Target, an archaeal exonuclease domain-containing protein: MSDNEYTVLDIETTGLSKYTNKITEIAAIKLKGKKVVGEYQTLINPKTPIPSFITKLTGINDEMVKDSPIIQEALPDFLKFLGDSTLVAHNATFDHGFISYNAKKHLKNNMKNNRLCTRKLANRLLPNLPRKRLEDLCKLFNIKNEQAHRAMGDTKATVKIFKKFWTMMRLANIKTHEEILKFEKTPPSKIVLKTK

Starting binder, a nanobody numbered sequentially along its chain: QVQLVESGGGLVQVGGSLRLSCVVSGSDFKGSDVGWYRQAPGKRREMVADIKSKGGTIYAGSVKGRFTISRDNAKKTSYLQMNNVKPEDTGVYYCRLEDEKTYWGQGTQVTVSS

Structure prediction before any mutation:
Amino acid sequence: MSDNEYTVLDIETTGLSKYTNKITEIAAIKLKGKKVVGEYQTLINPKTPIPSFITKLTGINDEMVKDSPIIQEALPDFLKFLGDSTLVAHNATFDHGFISYNAKKHLKNNMKNNRLCTRKLANRLLPNLPRKRLEDLCKLFNIKNEQAHRAMGDTKATVKIFKKFWTMMRLANIKTHEEILKFEKTPPSKIVLKTK
Amino acid sequence: QVQLVESGGGLVQVGGSLRLSCVVSGSDFKGSDVGWYRQAPGKRREMVADIKSKGGTIYAGSVKGRFTISRDNAKKTSYLQMNNVKPEDTGVYYCRLEDEKTYWGQGTQVTVSS
Repeated sequence: MSDNEYTVLDIETTGLSKYTNKITEIAAIKLKGKKVVGEYQTLINPKTPIPSFITKLTGINDEMVKDSPIIQEALPDFLKFLGDSTLVAHNATFDHGFISYNAKKHLKNNMKNNRLCTRKLANRLLPNLPRKRLEDLCKLFNIKNEQAHRAMGDTKATVKIFKKFWTMMRLANIKTHEEILKFEKTPPSKIVLKTK
Repeated sequence: QVQLVESGGGLVQVGGSLRLSCVVSGSDFKGSDVGWYRQAPGKRREMVADIKSKGGTIYAGSVKGRFTISRDNAKKTSYLQMNNVKPEDTGVYYCRLEDEKTYWGQGTQVTVSS
């Protein structure tokens, strides 16, 4: 597979557990190199009431999602958009966990995509930054996120952060897809960044 | 018999806006996916935007942030709002309806002038 396709995504959910909570929004931006080649977005009807504190945080309420697809209807389109590309997210264990659980549960699809976490990259590239939340990285890089806590707003911010990290990794002679995946998995204490 | 009729094309200045419409007849429109494609002179037809029957959207990277696809199921109509148009947006715009079969409109010309 070509190493140059990345799908940056963010989800919104009714809570933190993939086992008991439901996806309410998926947004994704596909990159080939640094070029945006596609964009995907949908609301999802979770078929359960959205807790009020989630609505307060995300702006997504029951009325907004009542006529939206359920996860079984939306996932095939998303997985087609994703293809074989590397899945990129800020805290990728969370997003990948929800998507892959639902893909296996509802479609009997065992996702095999590589994944790359921008929070883990931040831990390795920015060891002196005390917090690596998406908003902290946005402040560091002067990235405005006018739709924070909505999936597309956060996806766009993550794309910009990923591009910054891509440049930093290339300057440190981490250039190939395999090198990036290995770097992201290397414990931060063992990282020795070599400039030119 | 399924028919797709595009309208709203024409001449528009760089940076301007235009709204295309696709009216569908002979179909259950509500259950189908609707898309907009374009073909510039000497180029292949390319996807611009797609809107799923229940509202999810897909956009080509070349129109990100400038074009918005929408649908009105009561009117069996899809719209493509084109903002901040560029010379490379020039071409014939086709509506596509997707269900068990693929249906195409005859196209509407959009020309972006400086």

All structures and binding outcomes here are computational predictions, and none has been measured.

## Trial 1

Predicted binding verdict for G56L with Y59D, both in the binder's CDR2: greatly worsened. G56 had grazed target Q41 and T42, while Y59 made a backbone hydrogen bond to target E39. The variant could not be placed reliably. Leucine may have crowded the target strand, or aspartate repelled E39, but the edits were not separated.

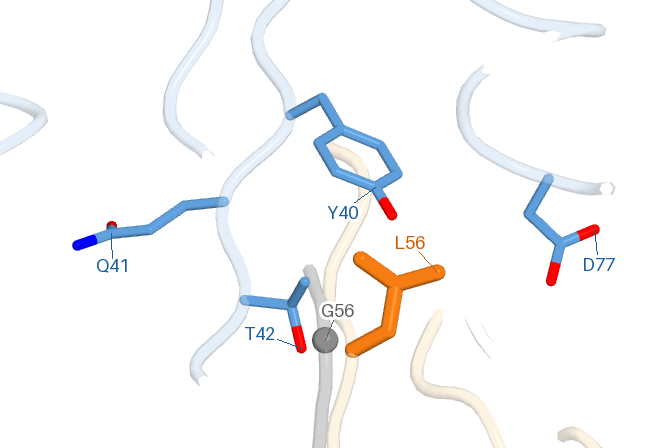
G56L near target Y40, Q41, T42 and D77, with the old side chain gray, the new one orange and target residues blue. Each close-up shows one of several predicted models, with close polar atoms joined by dashes; the text follows the consensus of the predictions, so the two can differ.

## Trial 2

In this binder, K54T with Y59G was predicted to reduce binding sharply. K54 in CDR2 had rested against target S68, P69 and E73, forming a salt bridge with E73. No dependable complex emerged. Threonine lacks lysine's reach and charge, although this pairing could not assign the loss to either edit.

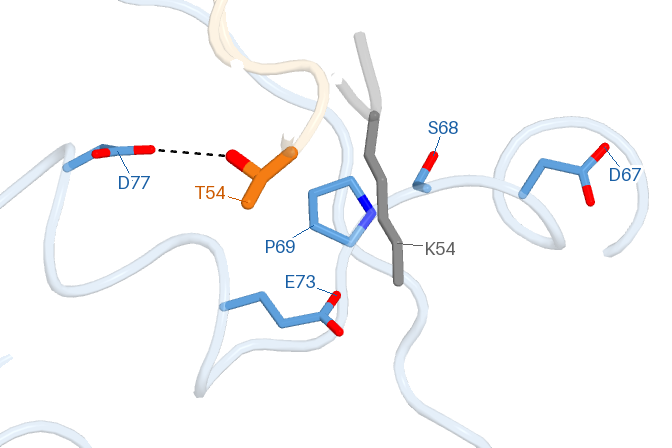
K54T with target D67, S68, P69, E73 and D77.

## Trial 3

Carrying G56T, the binder improved on the incumbent in predicted binding. Where glycine had hardly made contact, threonine lay against target Y40 and T42 and hydrogen-bonded to T42. Meanwhile, binder K52 lost its contact and salt bridge with target D77, and binder I58 left target F81. A small side chain may have filled space or steadied the loop better than glycine. G56T was carried forward.

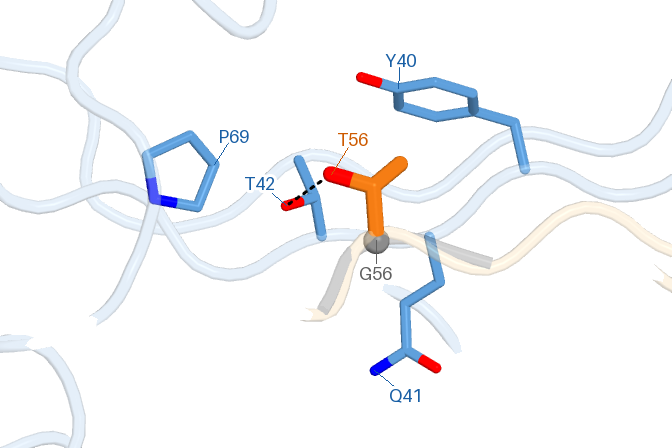
G56T with target Y40, Q41, T42 and P69.

## Trial 4

The computed outcome of G31K with I58F for engagement of the target was an improvement. Position 31, in CDR1, had no persistent target contact before or after. In CDR2, I58 had touched target Y40, whereas F58 reached both Y40 and F81. A ring plausibly suited this aromatic patch, though the trial did not isolate its contribution. Both edits were kept.

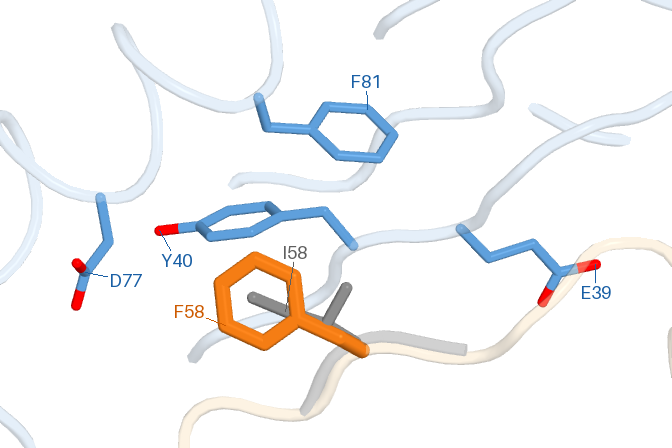
I58F with target E39, Y40, D77 and F81.

## Trial 5

The F58W variant was expected to bind less avidly than the incumbent. Tryptophan retained target Y40 and F81, added contacts with D77 and K80, and hydrogen-bonded to D77. However, binder K54 no longer nestled against target E73. The larger ring may have shifted the loop at a cost that the added contacts did not repay. F58 stayed.

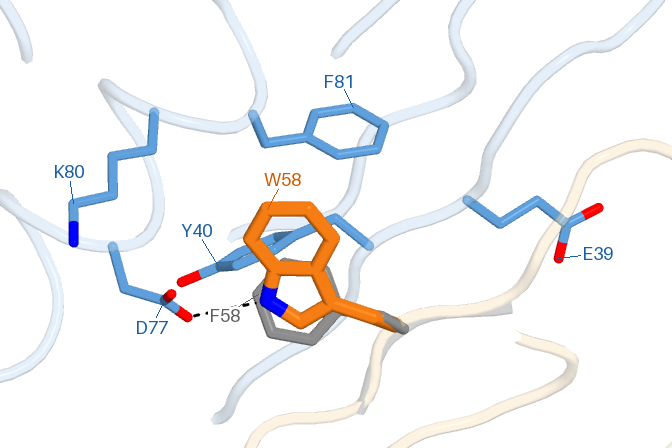
F58W with target E39, Y40, D77, K80 and F81.

## Trial 6

Predicted binding verdict for T56A: about steady. Alanine gave up the hydrogen bond to target T42 and only brushed Y40, Q41 and T42. That bond therefore seemed dispensable, and the earlier gain may have come simply from replacing flexible glycine with a small residue. The incumbent kept T56.

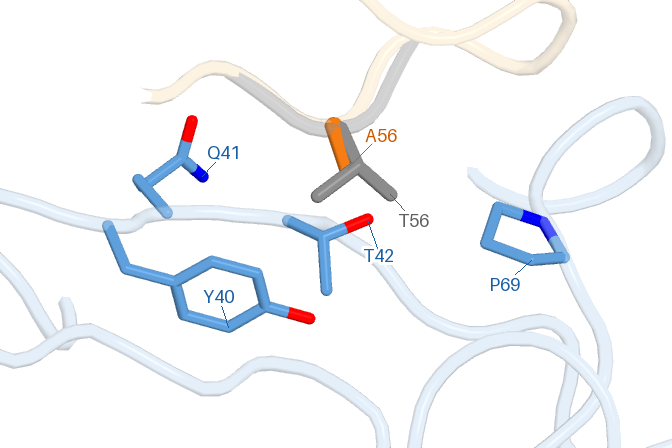
T56A with target Y40, Q41, T42 and P69.

## Trial 7

In the model, G55T with Y59K reduced binding. G55 in CDR2 had skimmed target Q41; T55 contacted L43, formed a backbone hydrogen bond with it and hydrogen-bonded to S68. K59 preserved the backbone bond to target E39, and binder K52 regained its salt bridge with D77. However, binder K54 lost its snug fit against target S68, P69 and E73. That displacement may have outweighed the gains, but neither edit could be singled out, and both were dropped.

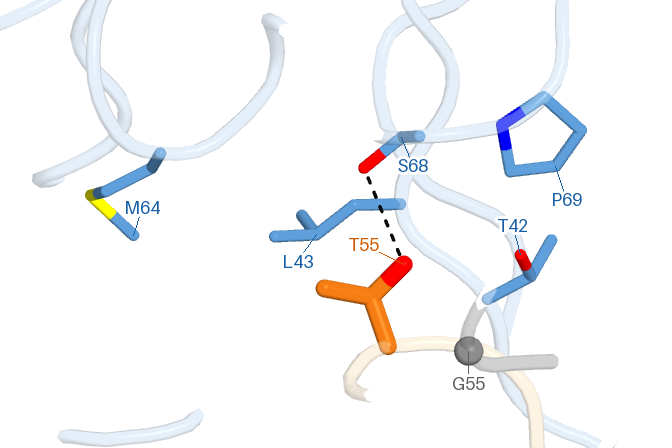
G55T with target T42, L43, M64, S68 and P69.

## Trial 8

Carrying K54S, the binder was severely impaired in predicted binding relative to the incumbent, and its placement became uncertain. Short, neutral serine could presumably neither span target S68 and P69 nor pair with the charge of E73. This single edit suggested that losing lysine could also have accounted for trial 2.

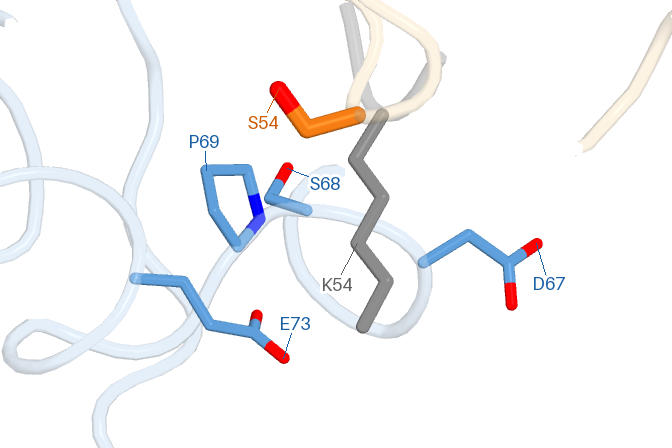
K54S laid onto the earlier design's pose, with target D67, S68, P69 and E73.

## Trial 9

The predicted outcome of T57P for target engagement was a large loss. T57 in CDR2 had hydrogen-bonded to target Q41, backbone to backbone, and the variant found no convincing binding arrangement. Proline lacks an amide hydrogen and restricts backbone shape, so it probably disrupted pairing with the target strand.

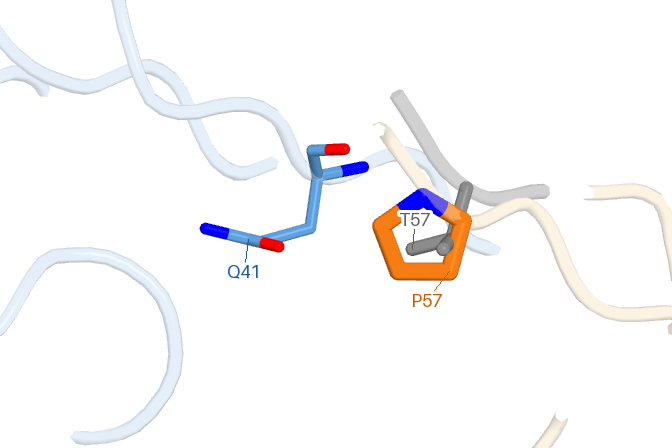
T57P laid onto the earlier design's pose, with target Q41.

## Trial 10

The Y59G variant was expected to bind more avidly than the incumbent. The backbone bond to target E39 survived, and binder framework residue G65 gained a hydrogen bond to E39 through its backbone. Binder K64 lost its contact with target V36 but also escaped the nearby positive charge of target K163. Removing the bulky ring may have let this stretch settle more comfortably. Y59G was carried forward, and its result further implicated K54T in trial 2.

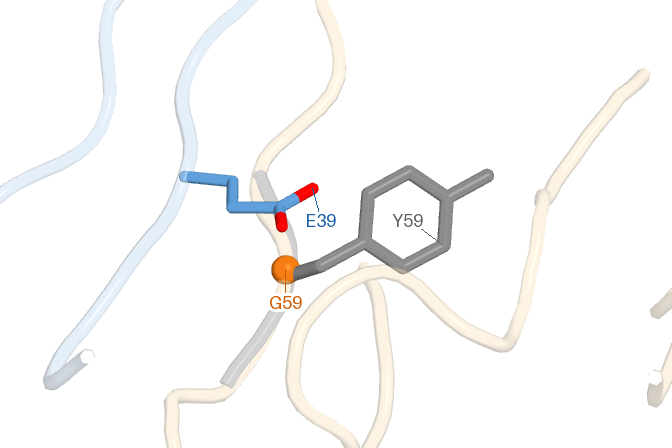
Y59G with target E39.

## Trial 11

Predicted binding verdict for T56V with F58V: much worsened. In the incumbent, T56 contacted target Y40 and T42, while F58 now lay against Y40 and D77. The variant had no trustworthy position on the target. Since alanine had been tolerated at 56, losing the ring at 58 was a plausible cause, though valine at 56 might also have contributed.

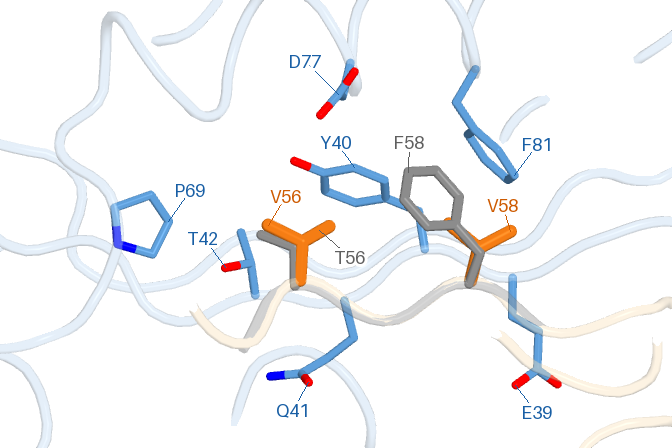
T56V and F58V with target E39, Y40, Q41, T42, P69, D77 and F81.

## Trial 12

In this binder, T57G was predicted to reduce binding greatly, and the complex could not be modelled with confidence. Glycine can still form a backbone bond like the one T57 made with target Q41, so that contact alone did not explain the loss. Branched threonine may have held an extended strand shape that neither glycine nor proline supported.

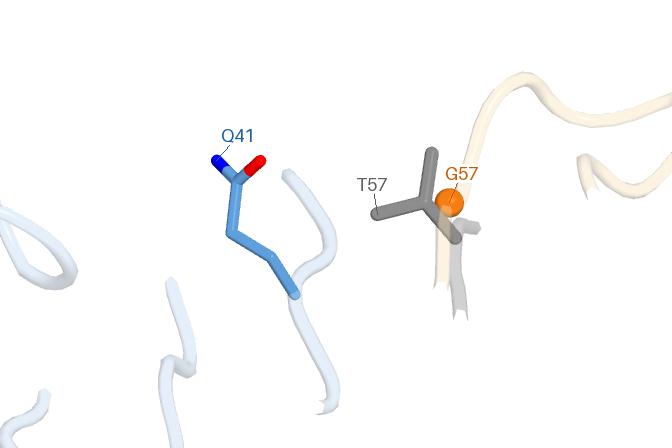
T57G laid onto the earlier design's pose, with target Q41.

## Trial 13

Carrying G55R, the binder was essentially unchanged from the incumbent in predicted binding. Glycine had lightly touched target Q41, and arginine only glanced off Q41 and D67, without a salt bridge. The long side chain probably remained mostly in solvent. G55 was retained.

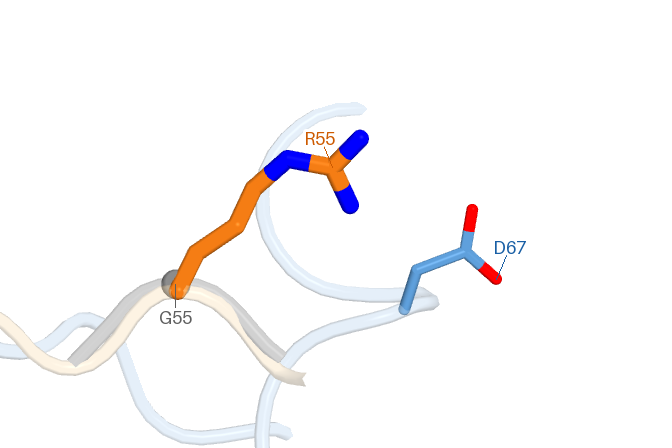
G55R with target D67.

## Trial 14

The modelled outcome of F58I for target engagement was a loss. Phenylalanine's contacts with target Y40 and D77 gave way to faint ones with E39 and Y40. Hydrophobicity alone seemed insufficient without a flat ring. This reversal supported I58F as a contributor in trial 4, and F58 stayed.

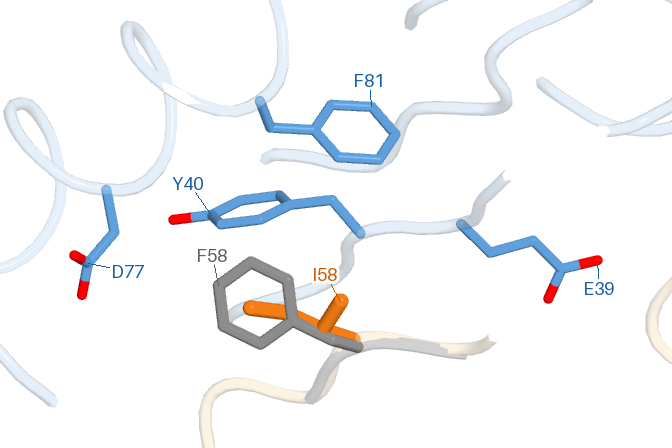
F58I with target E39, Y40, D77 and F81.

## Trial 15

The F58R variant was expected to bind less avidly than the incumbent. Arginine only grazed target E39 and Y40, forming no salt bridge with either E39 or D77. Its flexible, charged side chain apparently could not replace the ring's fit against Y40 and D77. The edit was dropped.

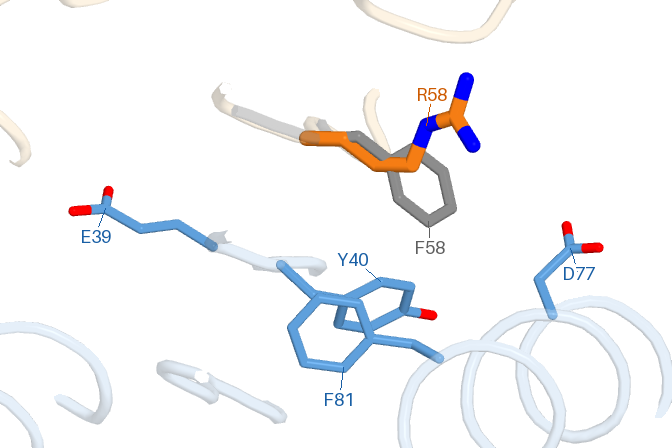
F58R with target E39, Y40, D77 and F81.

## Trial 16

Predicted binding verdict for G59T: roughly steady. Threonine kept the backbone bond to target E39, while the bond from binder G65 to E39 disappeared. The gain in trial 10 thus probably owed more to shedding tyrosine's bulk than to that extra bond. The incumbent kept G59.

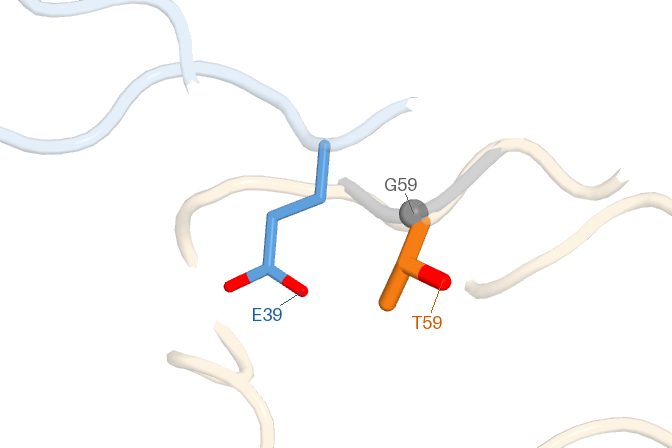
G59T with target E39.

## What the predictions favored

The best design came from trial 10 and carried G31K, G56T, I58F and Y59G. Its predicted binding was far better than the start's, with a confidently modelled interface.

Final sequence: QVQLVESGGGLVQVGGSLRLSCVVSGSDFKKSDVGWYRQAPGKRREMVADIKSKGTTFGAGSVKGRFTISRDNAKKTSYLQMNNVKPEDTGVYYCRLEDEKTYWGQGTQVTVSS

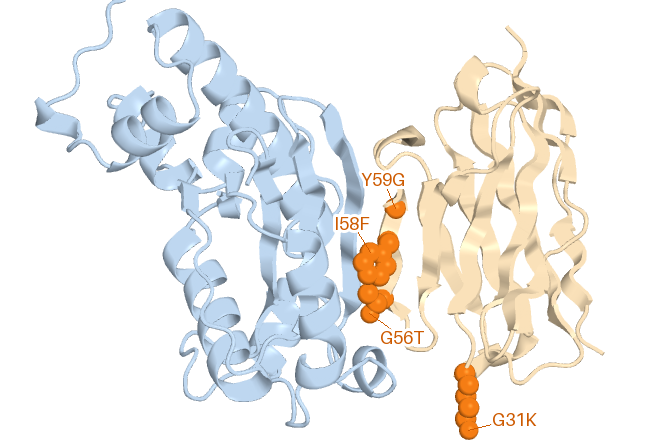
The whole final complex, with the target pale blue, the binder pale orange and side chains that differ from the start as orange spheres.

The predictions favored a CDR2 running along the target's E39 to T42 strand, with backbone bonds from binder 57 to Q41 and from 59 to E39. Position 57 did best as threonine, and 59 as a small residue, glycine or threonine. Position 56 suited threonine or alanine beside target Y40 and T42, while 58 preferred phenylalanine against Y40 and D77.

Binder 54 called for lysine's length and positive charge, to cross target S68 and P69 and pair with E73. Binder K52 added a salt bridge to target D77, though that came and went without tracking the outcome. Arginine at 55 offered nothing evident, and K31 had no demonstrated role.

The predictions argued against shortening K54, placing glycine or proline at 57, and substituting tryptophan, isoleucine or arginine at 58. Extra contacts brought no predicted benefit in the variants where K54 lost some of its own.